The starting design was a 118-residue nanobody set against a thioredoxin family protein from Betaproteobacteria. Every structure and outcome described here was computed, and no affinity was measured.

Target sequence: MNTLSRVLTGLLFALLSSLGVAQDLPTKFDPHRDAAKDVTTAQSLAKATGRRVLVDVGGEWCVWCRMLDRFIASQPPIRALIDSQYVWVKVNYSPENKNTAVLSRWPKIRGYPYLLVLDGAGKLLHAQGVQGLETETEKEADENYDPDRVMAFLNRYATATSVPAQHY

Starting nanobody: EVQLVESGGGVVQPGGSLRLSCAASGFTFKFDQAAWYRQAAGIERELIASILTRGIKFYVDSVKGRFTISRDNSENTMYLQMNSLRAEDTGLYYCARPPSSGSIDIYWGQGTLVTVSS

Computed backbone of the complex, before any changes:
Amino acid sequence: MNTLSRVLTGLLFALLSSLGVAQDLPTKFDPHRDAAKDVTTAQSLAKATGRRVLVDVGGEWCVWCRMLDRFIASQPPIRALIDSQYVWVKVNYSPENKNTAVLSRWPKIRGYPYLLVLDGAGKLLHAQGVQGLETETEKEADENYDPDRVMAFLNRYATATSVPAQHY
Amino acid sequence: EVQLVESGGGVVQPGGSLRLSCAASGFTFKFDQAAWYRQAAGIERELIASILTRGIKFYVDSVKGRFTISRDNSENTMYLQMNSLRAEDTGLYYCARPPSSGSIDIYWGQGTLVTVSS
Repeated sequence: MNTLSRVLTGLLFALLSSLGVAQDLPTKFDPHRDAAKDVTTAQSLAKATGRRVLVDVGGEWCVWCRMLDRFIASQPPIRALIDSQYVWVKVNYSPENKNTAVLSRWPKIRGYPYLLVLDGAGKLLHAQGVQGLETETEKEADENYDPDRVMAFLNRYATATSVPAQHY
Repeated sequence: EVQLVESGGGVVQPGGSLRLSCAASGFTFKFDQAAWYRQAAGIERELIASILTRGIKFYVDSVKGRFTISRDNSENTMYLQMNSLRAEDTGLYYCARPPSSGSIDIYWGQGTLVTVSS
């Protein structure tokens, strides 16, 4: 590692530390946040930690968005996979703030939540709607996501080195 | 033109009940999601209950077991039965059609006021 790489690494750490006082990425859809900046912050974290970015586009108005949050909270293996392999960033879409500039970079969203998997450089790897993640049978609202389908989606787009310990 | 008209708000004692109605025109509850939101003073509007196109019902924890959402597709009307009302239920209650496939706009009613006097 040369002197220039160390200086650049130090500058990135200092910049992340300055933004890191506000480094809490949104836990709710917030129309007052700068979504482009939040996505950039998530990309930097993902790159630094060998993770993907998972962009969650929706709003506090969005029932399936609220159901997804409740579902993930009820599924410890899925939560653990998300925490280890993804940087989750919520991007608000609402009449108060449609985030047109940041959302226009991606395929047209046809429903919410809309999940976008990016690499650390911001390259789109996959776009995922609710169809394909939901159960085939109607259940309680917080049980309408299928754990196997959600797990398969997350495992498929995680980094190539994300391997559970299987030699026990 | 989409229009939503709420009614049924009022002043009620703690432990009391109210039934809110939302009459819709310009769209059909059968083919769209619909929801009730409330706004307490100084707080953003919050989703409290929803009924999806397939009849799946969603409630936030603070109202689950006390509130019941329903709809009458023949009258294109959505209802919110509110039982065991508490002071923290005080607020302006909105009927809404949230964004769905093919539409990105949220359509709001004007709201109906619910006051639970402690």

Numbering ran sequentially along each chain, without an antibody scheme. The binder's CDR2 lay over a helical patch of the target: S50 touched V63, L52 covered V63 and W64, and F58 spread across V63, R66, M67, R70 and A141. Nearby, binder I56 leaned on target A141, and binder R54 formed a salt bridge with target E134. Target W61 was surrounded by the binder's framework Y37 and CDR3 residues P98, P99 and I106.

The starting design was the first incumbent, the running best on which each variant was built. Swaps were all in the binder and were carried forward only when their variant beat the incumbent.

S50L+F58S was predicted to destabilize the complex severely. The variant could not be placed reliably, so only the old contacts offered clues. Serine at 58 removed a ring that had spanned the target helix, while leucine at 50 added bulk beside target V63. Either a hollow or crowding could have been responsible.

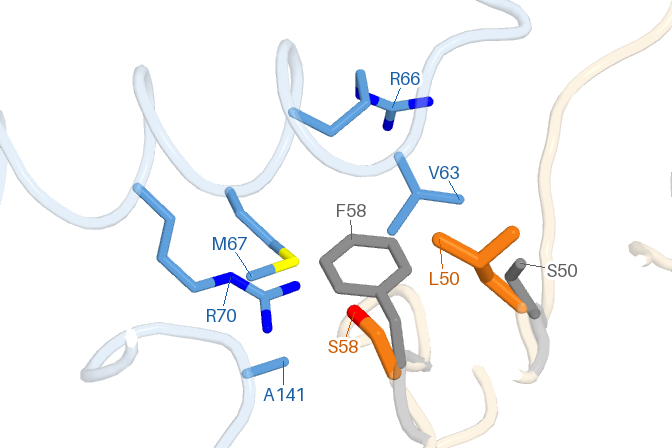
F58S and S50L laid onto the earlier pose near target V63, R66, M67 and R70, with old side chains gray, new ones orange and target residues blue. Here and below, any dashes link polar atoms that lie close in one sampled model; the text follows the consensus of the predictions, so the two can differ.

F58M+I104R came out behind in the prediction, with no dependable binding geometry. Methionine kept position 58 hydrophobic but lacked the flat face of phenylalanine. Binder I104 had rested against target Y93 and hydrogen-bonded to it through its backbone, and a long, charged arginine may have fitted that spot poorly.

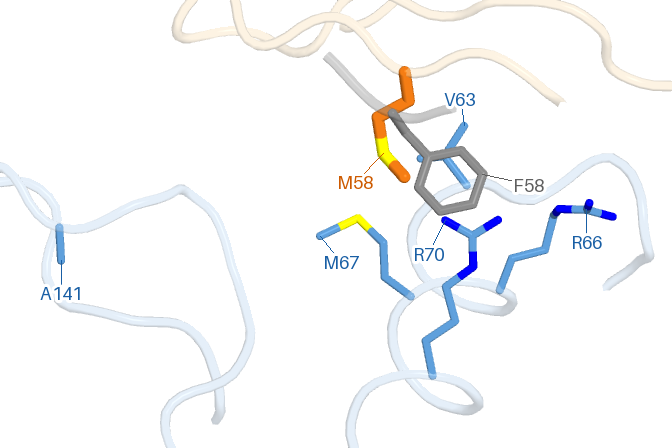
F58M beside target V63, R66, M67, R70 and A141.

With S50T+L52F+S101I, the modelled interaction got weaker. Binder S50 and L52 had shared target V63, with L52 also reaching W64, so enlarging both may have overfilled the space. Binder S101 had only grazed target R110. The new pose was too uncertain to show where any of the replacements went.

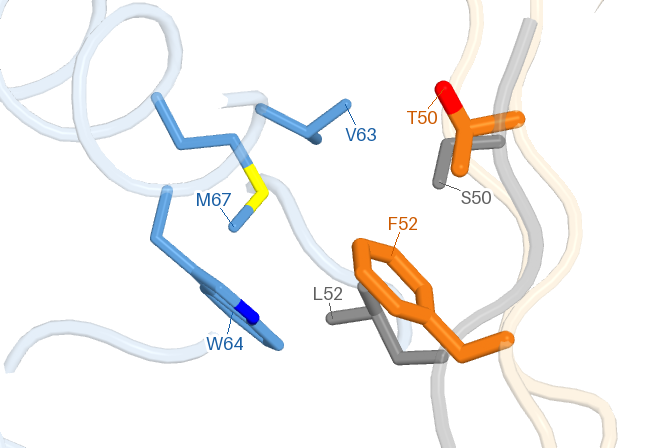
L52F and S50T with target V63, W64 and M67.

F58N+S100Q gave a large predicted loss and no trustworthy pose. A small polar amide was probably a poor substitute for a ring lying against target V63 and M67. Binder S100 had made only glancing contact with target R110, which made position 58 the likelier cause, although the two swaps were not separated.

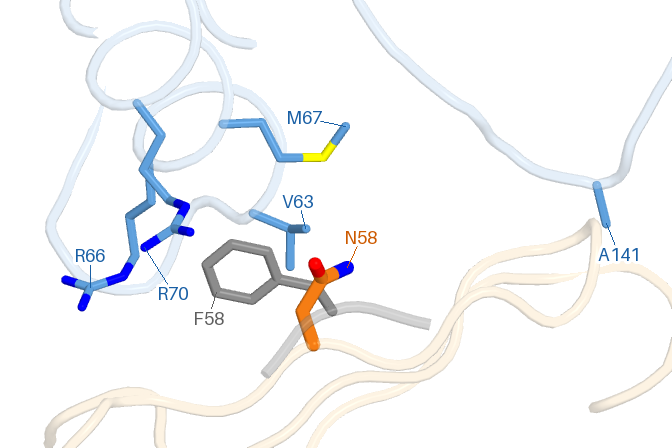
F58N among target V63, R66, M67, R70 and A141.

I56R+F58Y was predicted to stabilize the complex greatly and became the incumbent. Where isoleucine had simply touched target A141, R56 lay along target E143, formed backbone hydrogen bonds with it, and hydrogen-bonded to target N144. Y58 kept an aromatic ring over target V63, R66, M67 and R70.

The neighbouring binder residues joined in: L52 reached target E143, the backbone of T53 bonded to the same glutamate, and R54 bonded to the backbone of target T137. The salt bridge from R54 to target E134 was lost, as was the contact of binder I106 with target P95. A long, positive hydrogen-bond donor plausibly suited this acidic loop better than isoleucine, but the gain belonged to the pair of swaps.

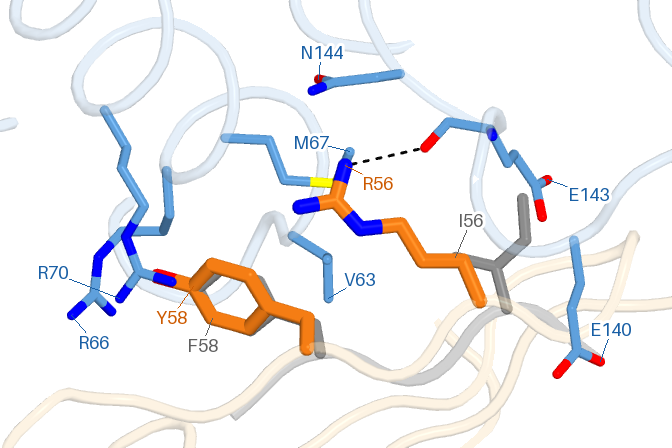
F58Y and I56R with target V63, R66, M67, R70, E143 and N144.

R54K+Y58T was less likely to bind than the new incumbent, by the model. K54 stayed against target E143 but lacked the arginine's salt bridge to target E138 and its hydrogen bond to T137. T58 scarcely reached target V63, and the backbone bond from binder Y59 to target R70 disappeared. New CDR3 bonds to target R110 and Y93 apparently did not make up for a looser CDR2.

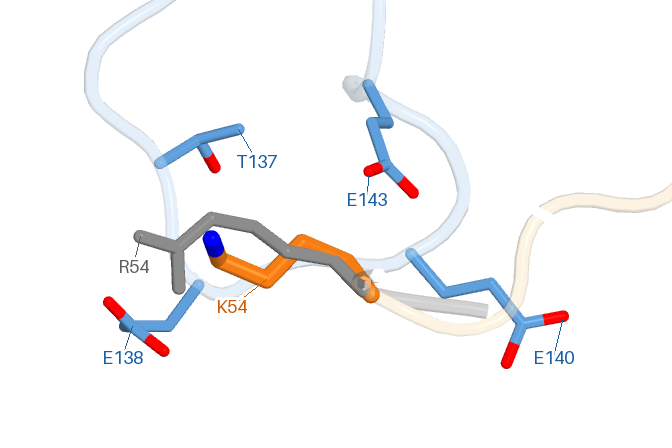
R54K near target T137, E138, E140 and E143.

K57T+G102D+I106Y produced a predicted loss. Positions 57 and 102 had no lasting contact with the target before or after. Y106 kept the isoleucine's contact with target W61 and added P95, but binder Y37 lost both its packing and its hydrogen bond to W61. The larger ring may have disturbed the way the framework held that tryptophan.

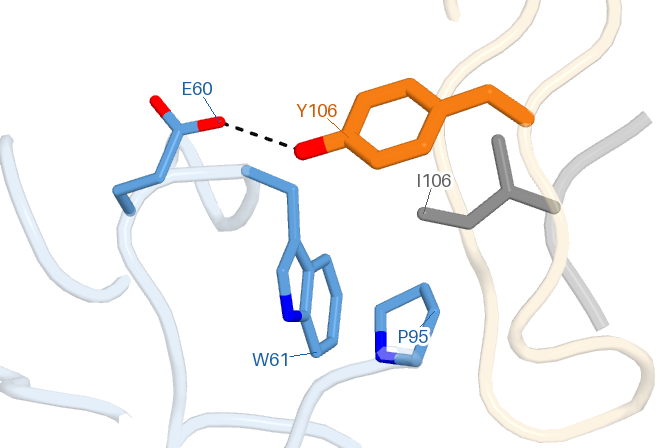
I106Y beside target E60, W61 and P95.

S50I+L52M+G55E fell far behind in the prediction, and its position on the target was unresolved. In the incumbent, S50 touched target V63, L52 sat among target V63, W64, M67 and E143, and the backbone of G55 bonded to E143. Glutamate at 55 would have brought negative charge toward an acidic loop, while the other swaps may have upset the close fit against the helix.

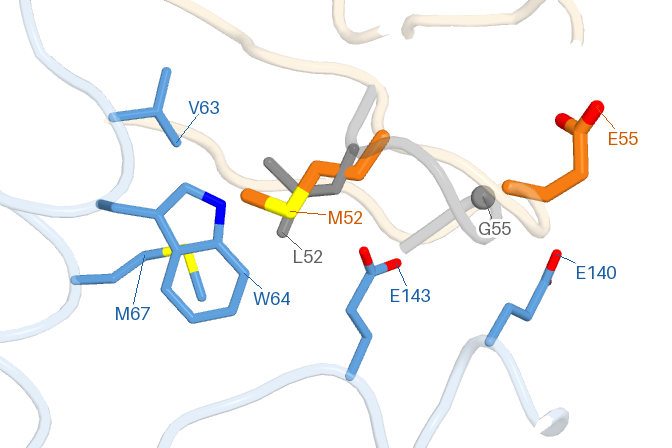
L52M and G55E laid onto the earlier pose, with target V63, W64, M67, E140 and E143.

For Q33L+L52K+I104L, the modelled interaction became much weaker. No reliable structure emerged, but lysine at 52 would have put a charge into a largely hydrophobic site, a cost that nearby target E143 might not have repaid. Binder Q33 had only brushed target V63 and W64, and binder I104 had lain against target Y93 and K98. Their share in the result was unknown.

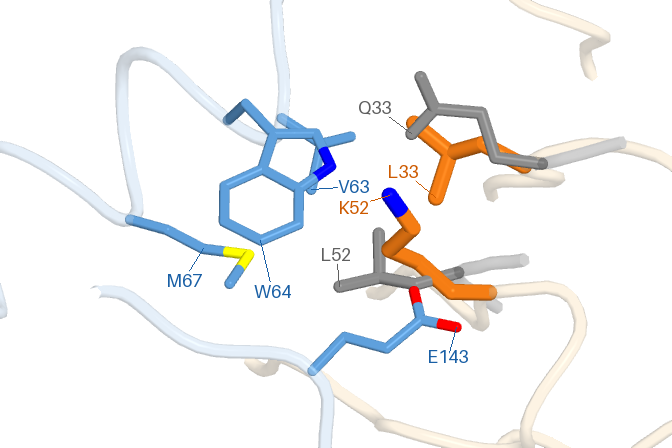
L52K and Q33L with target V63, W64, M67 and E143.

L52I+R54H+Y58Q was far less likely to bind, by the model, which settled on no clear arrangement. All three positions had been well engaged. Isoleucine changed the branching next to target W64, histidine lacked the reach and dependable charge that had paired with target E138, and glutamine removed the ring from the helix. Any of these could have contributed.

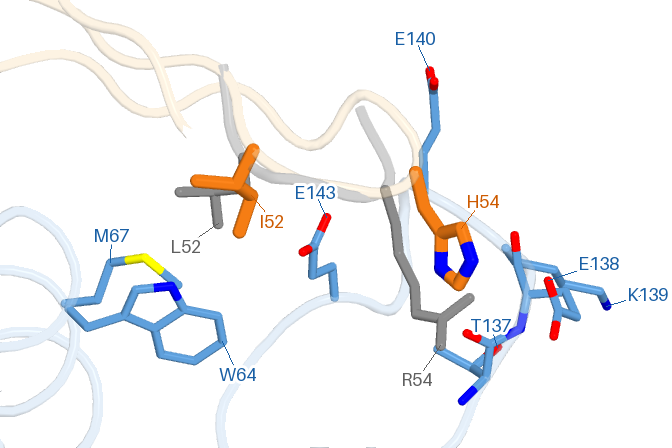
R54H and L52I laid onto the earlier pose near target W64, M67, T137, E138 and E143.

Q33D+S101A+S103P came out ahead in the prediction, and all three swaps were carried into the next incumbent. In CDR1, D33 formed a hydrogen bond to target W64, which glutamine had hardly reached, despite lying near the like charge of target E143. A101 and P103 made light contact around target Y112, where the serines had made nothing steady, and the backbone of binder G102 gained a bond to Y112. Aspartate could accept a hydrogen bond from the tryptophan's ring NH, and proline may have steadied CDR3, but neither effect was isolated.

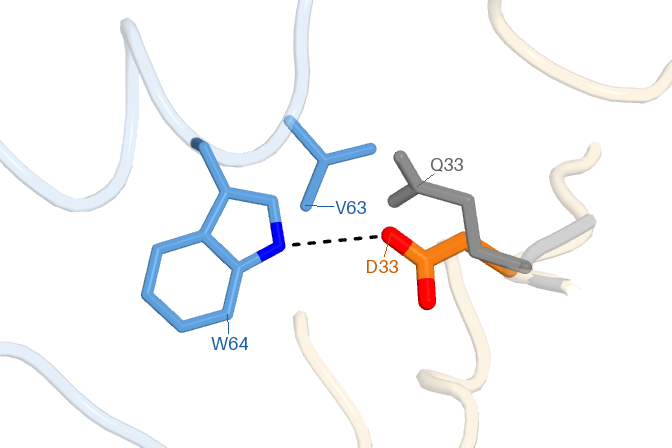
Q33D next to target V63 and W64.

S100N+I106Y was predicted to destabilize the complex relative to that incumbent. Like the residues they replaced, N100 only skimmed target R110, G111 and Y112, and Y106 only skimmed target W61. Elsewhere, binder G102 lost its bond to Y112 and binder I104 lost contact with target S94. The swapped residues' own contacts explained little, and a shift of CDR3 seemed possible.

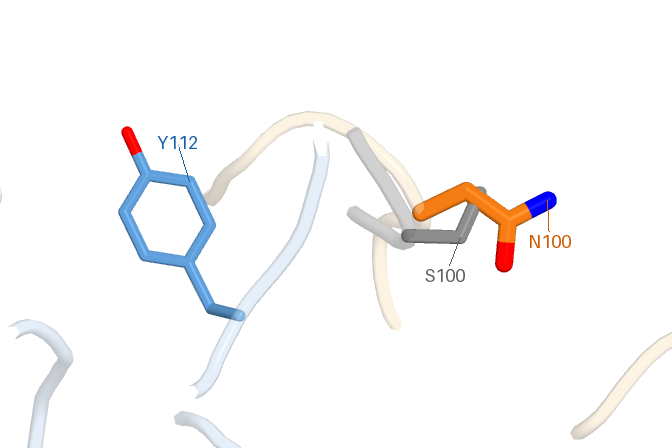
S100N beside target Y112.

P99S+S100I weakened the modelled interaction. I100 gained packing against target W64 and a backbone-to-backbone bond with target Y112, while S99 gave up most of the proline's contact with target W61. Binder D33 and L52 both lost their hold on W64, and binder T53 lost its bond to target E143. CDR3 seemed to have reached W64 at the expense of the loops already there.

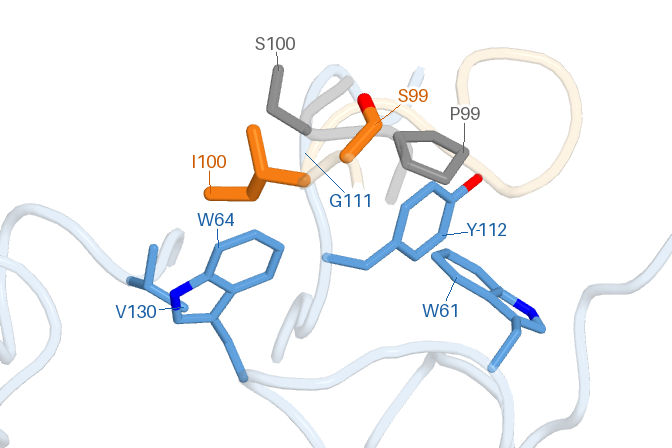
S100I and P99S with target W61, W64, G111, Y112 and V130.

G55N+S100N brought a large predicted loss. N55 lacked the glycine's backbone bond to target E143, and binder L52 and T53 parted from that residue too. N100 remained at the margin near target Y112. Binder P103 gained contacts with target W61, Y93 and S94, evidently without compensating. Glycine's small size and backbone freedom may have been what let CDR2 close around E143.

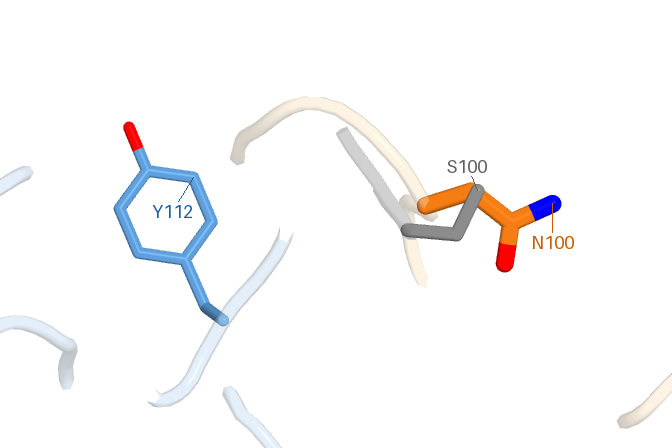
S100N shown with target Y112.

L52P+T53D was predicted to destabilize the complex strongly, and no credible pose remained. Proline removed the leucine that had bridged the target helix and E143, and it would also have constrained the backbone. Aspartate placed an acid at a position whose backbone had bonded to target E143. Loop distortion and charge repulsion were both reasonable suspects.

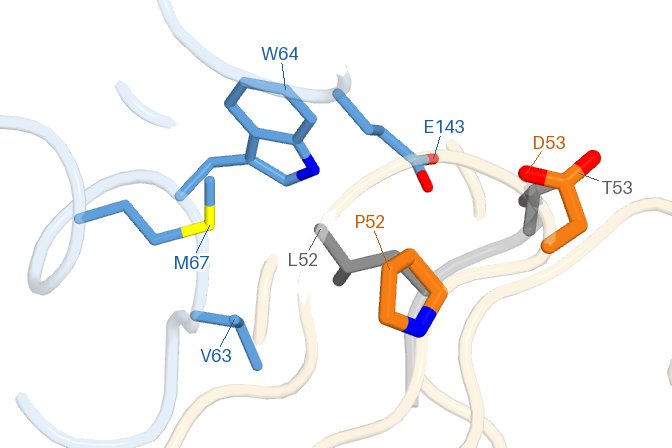
L52P and T53D laid onto the earlier pose beside target V63, W64, M67 and E143.

K57T+P99N+S100N trailed the incumbent in the prediction. Position 57 again stayed clear of the target, and N99 only brushed target W61 and W64. N100 now lay against W64 and paired its backbone with that of target Y112, but binder D33 lost its bond to W64 and binder L52 lost target E143. The trade resembled that of P99S+S100I, suggesting that proline at 99 had helped keep CDR3 in place.

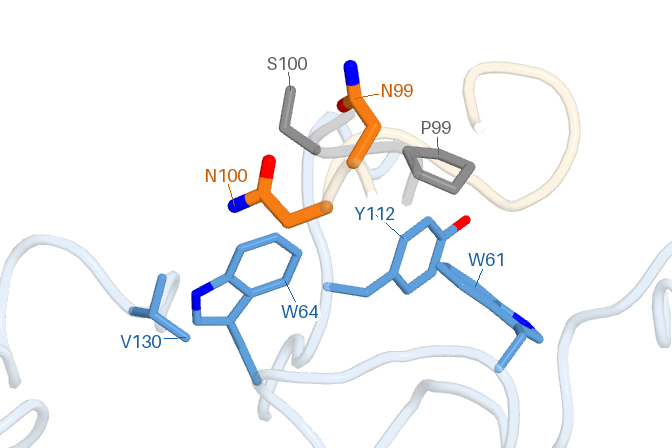
S100N and P99N near target W61, W64, Y112 and V130.

G55N+K57T+P99N was less likely to bind, by the model. N55 again lost the bond to target E143, T57 made no lasting contact, and N99 kept little of the proline's packing on target W61. Binder L52 and T53 let go of E143, and binder D33 lost its bond to target W64. The predicted loss was smaller than with G55N+S100N, a difference the contacts did not clearly explain.

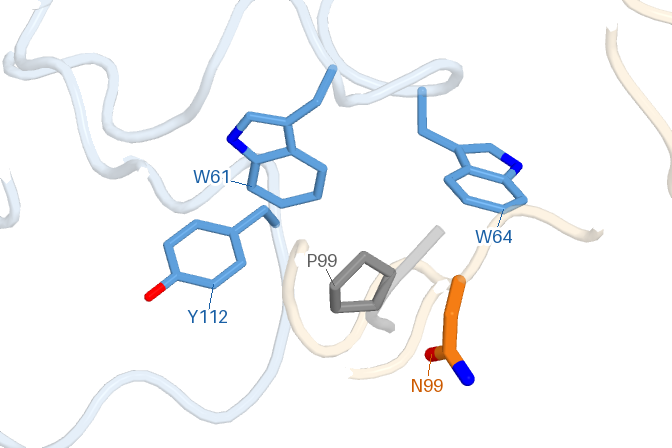
P99N with target W61, W64 and Y112.

With R56H+G102M, the modelled interaction got far weaker. The shorter H56 touched target A141 and bonded to the backbones of target E140 and A141, giving up the arginine's contacts with E143 and N144. Binder L52 and T53 lost E143 as well, and M102 lacked the glycine's backbone bond to target Y112. This fitted a role for R56 in securing the acidic loop, though the change at 102 may also have mattered.

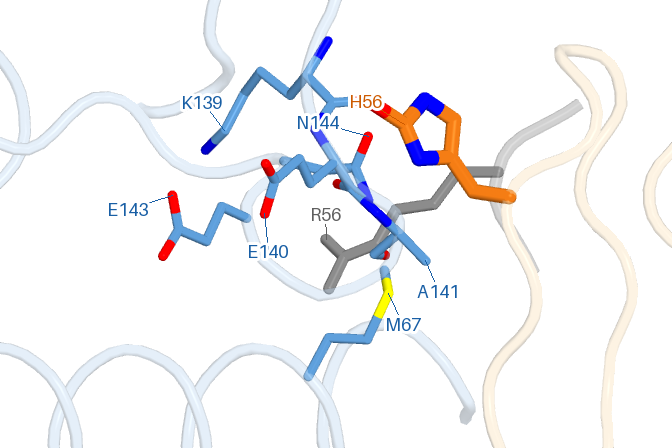
R56H among target M67, E140, A141, E143 and N144.

The best design overall was Q33D+I56R+F58Y+S101A+S103P. It came out far ahead of the starting design in the prediction, and its interface was modelled with confidence.

Final nanobody: EVQLVESGGGVVQPGGSLRLSCAASGFTFKFDDAAWYRQAAGIERELIASILTRGRKYYVDSVKGRFTISRDNSENTMYLQMNSLRAEDTGLYYCARPPSAGPIDIYWGQGTLVTVSS

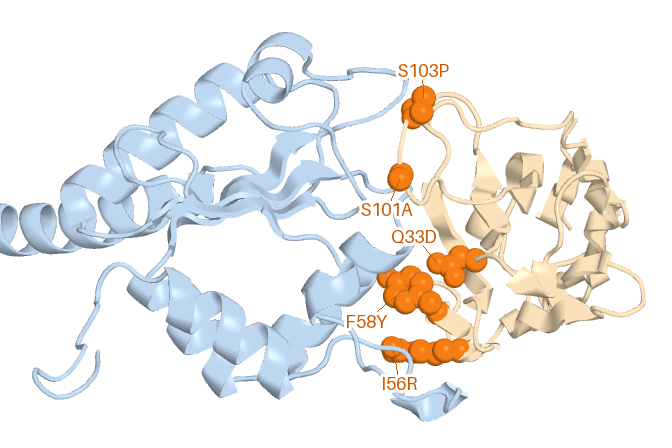
The whole final complex, with the target pale blue, the binder pale orange and side chains that differ from the start shown as orange spheres.

Taken together, the predictions favored a binder whose CDR2 held both the target helix and the acidic loop beside it, although every variant combined swaps and each positional preference was therefore an inference. Over target V63, M67 and their neighbours, they favored an aromatic ring at binder position 58, leucine at 52 and a small serine at 50. Toward target E138, E143 and N144, they favored long, positive arginines at binder 54 and 56, with glycine between them and the backbone from 53 to 56 free to hydrogen-bond to E143.

Around target W61, the favored arrangement used the rings and hydrophobic side chains of binder Y37, P99 and I104. It also included a short hydrogen-bond acceptor at binder 33 for target W64, and alanine, glycine and proline at 101 to 103 near target Y112. The predictions disfavored variants that removed the ring at 58, replaced L52, G55 or P99, shortened either arginine, put tyrosine at 106, or placed acids at 53 or 55. New CDR3 contacts brought no predicted gain when CDR2 loosened its hold on target E143 in exchange.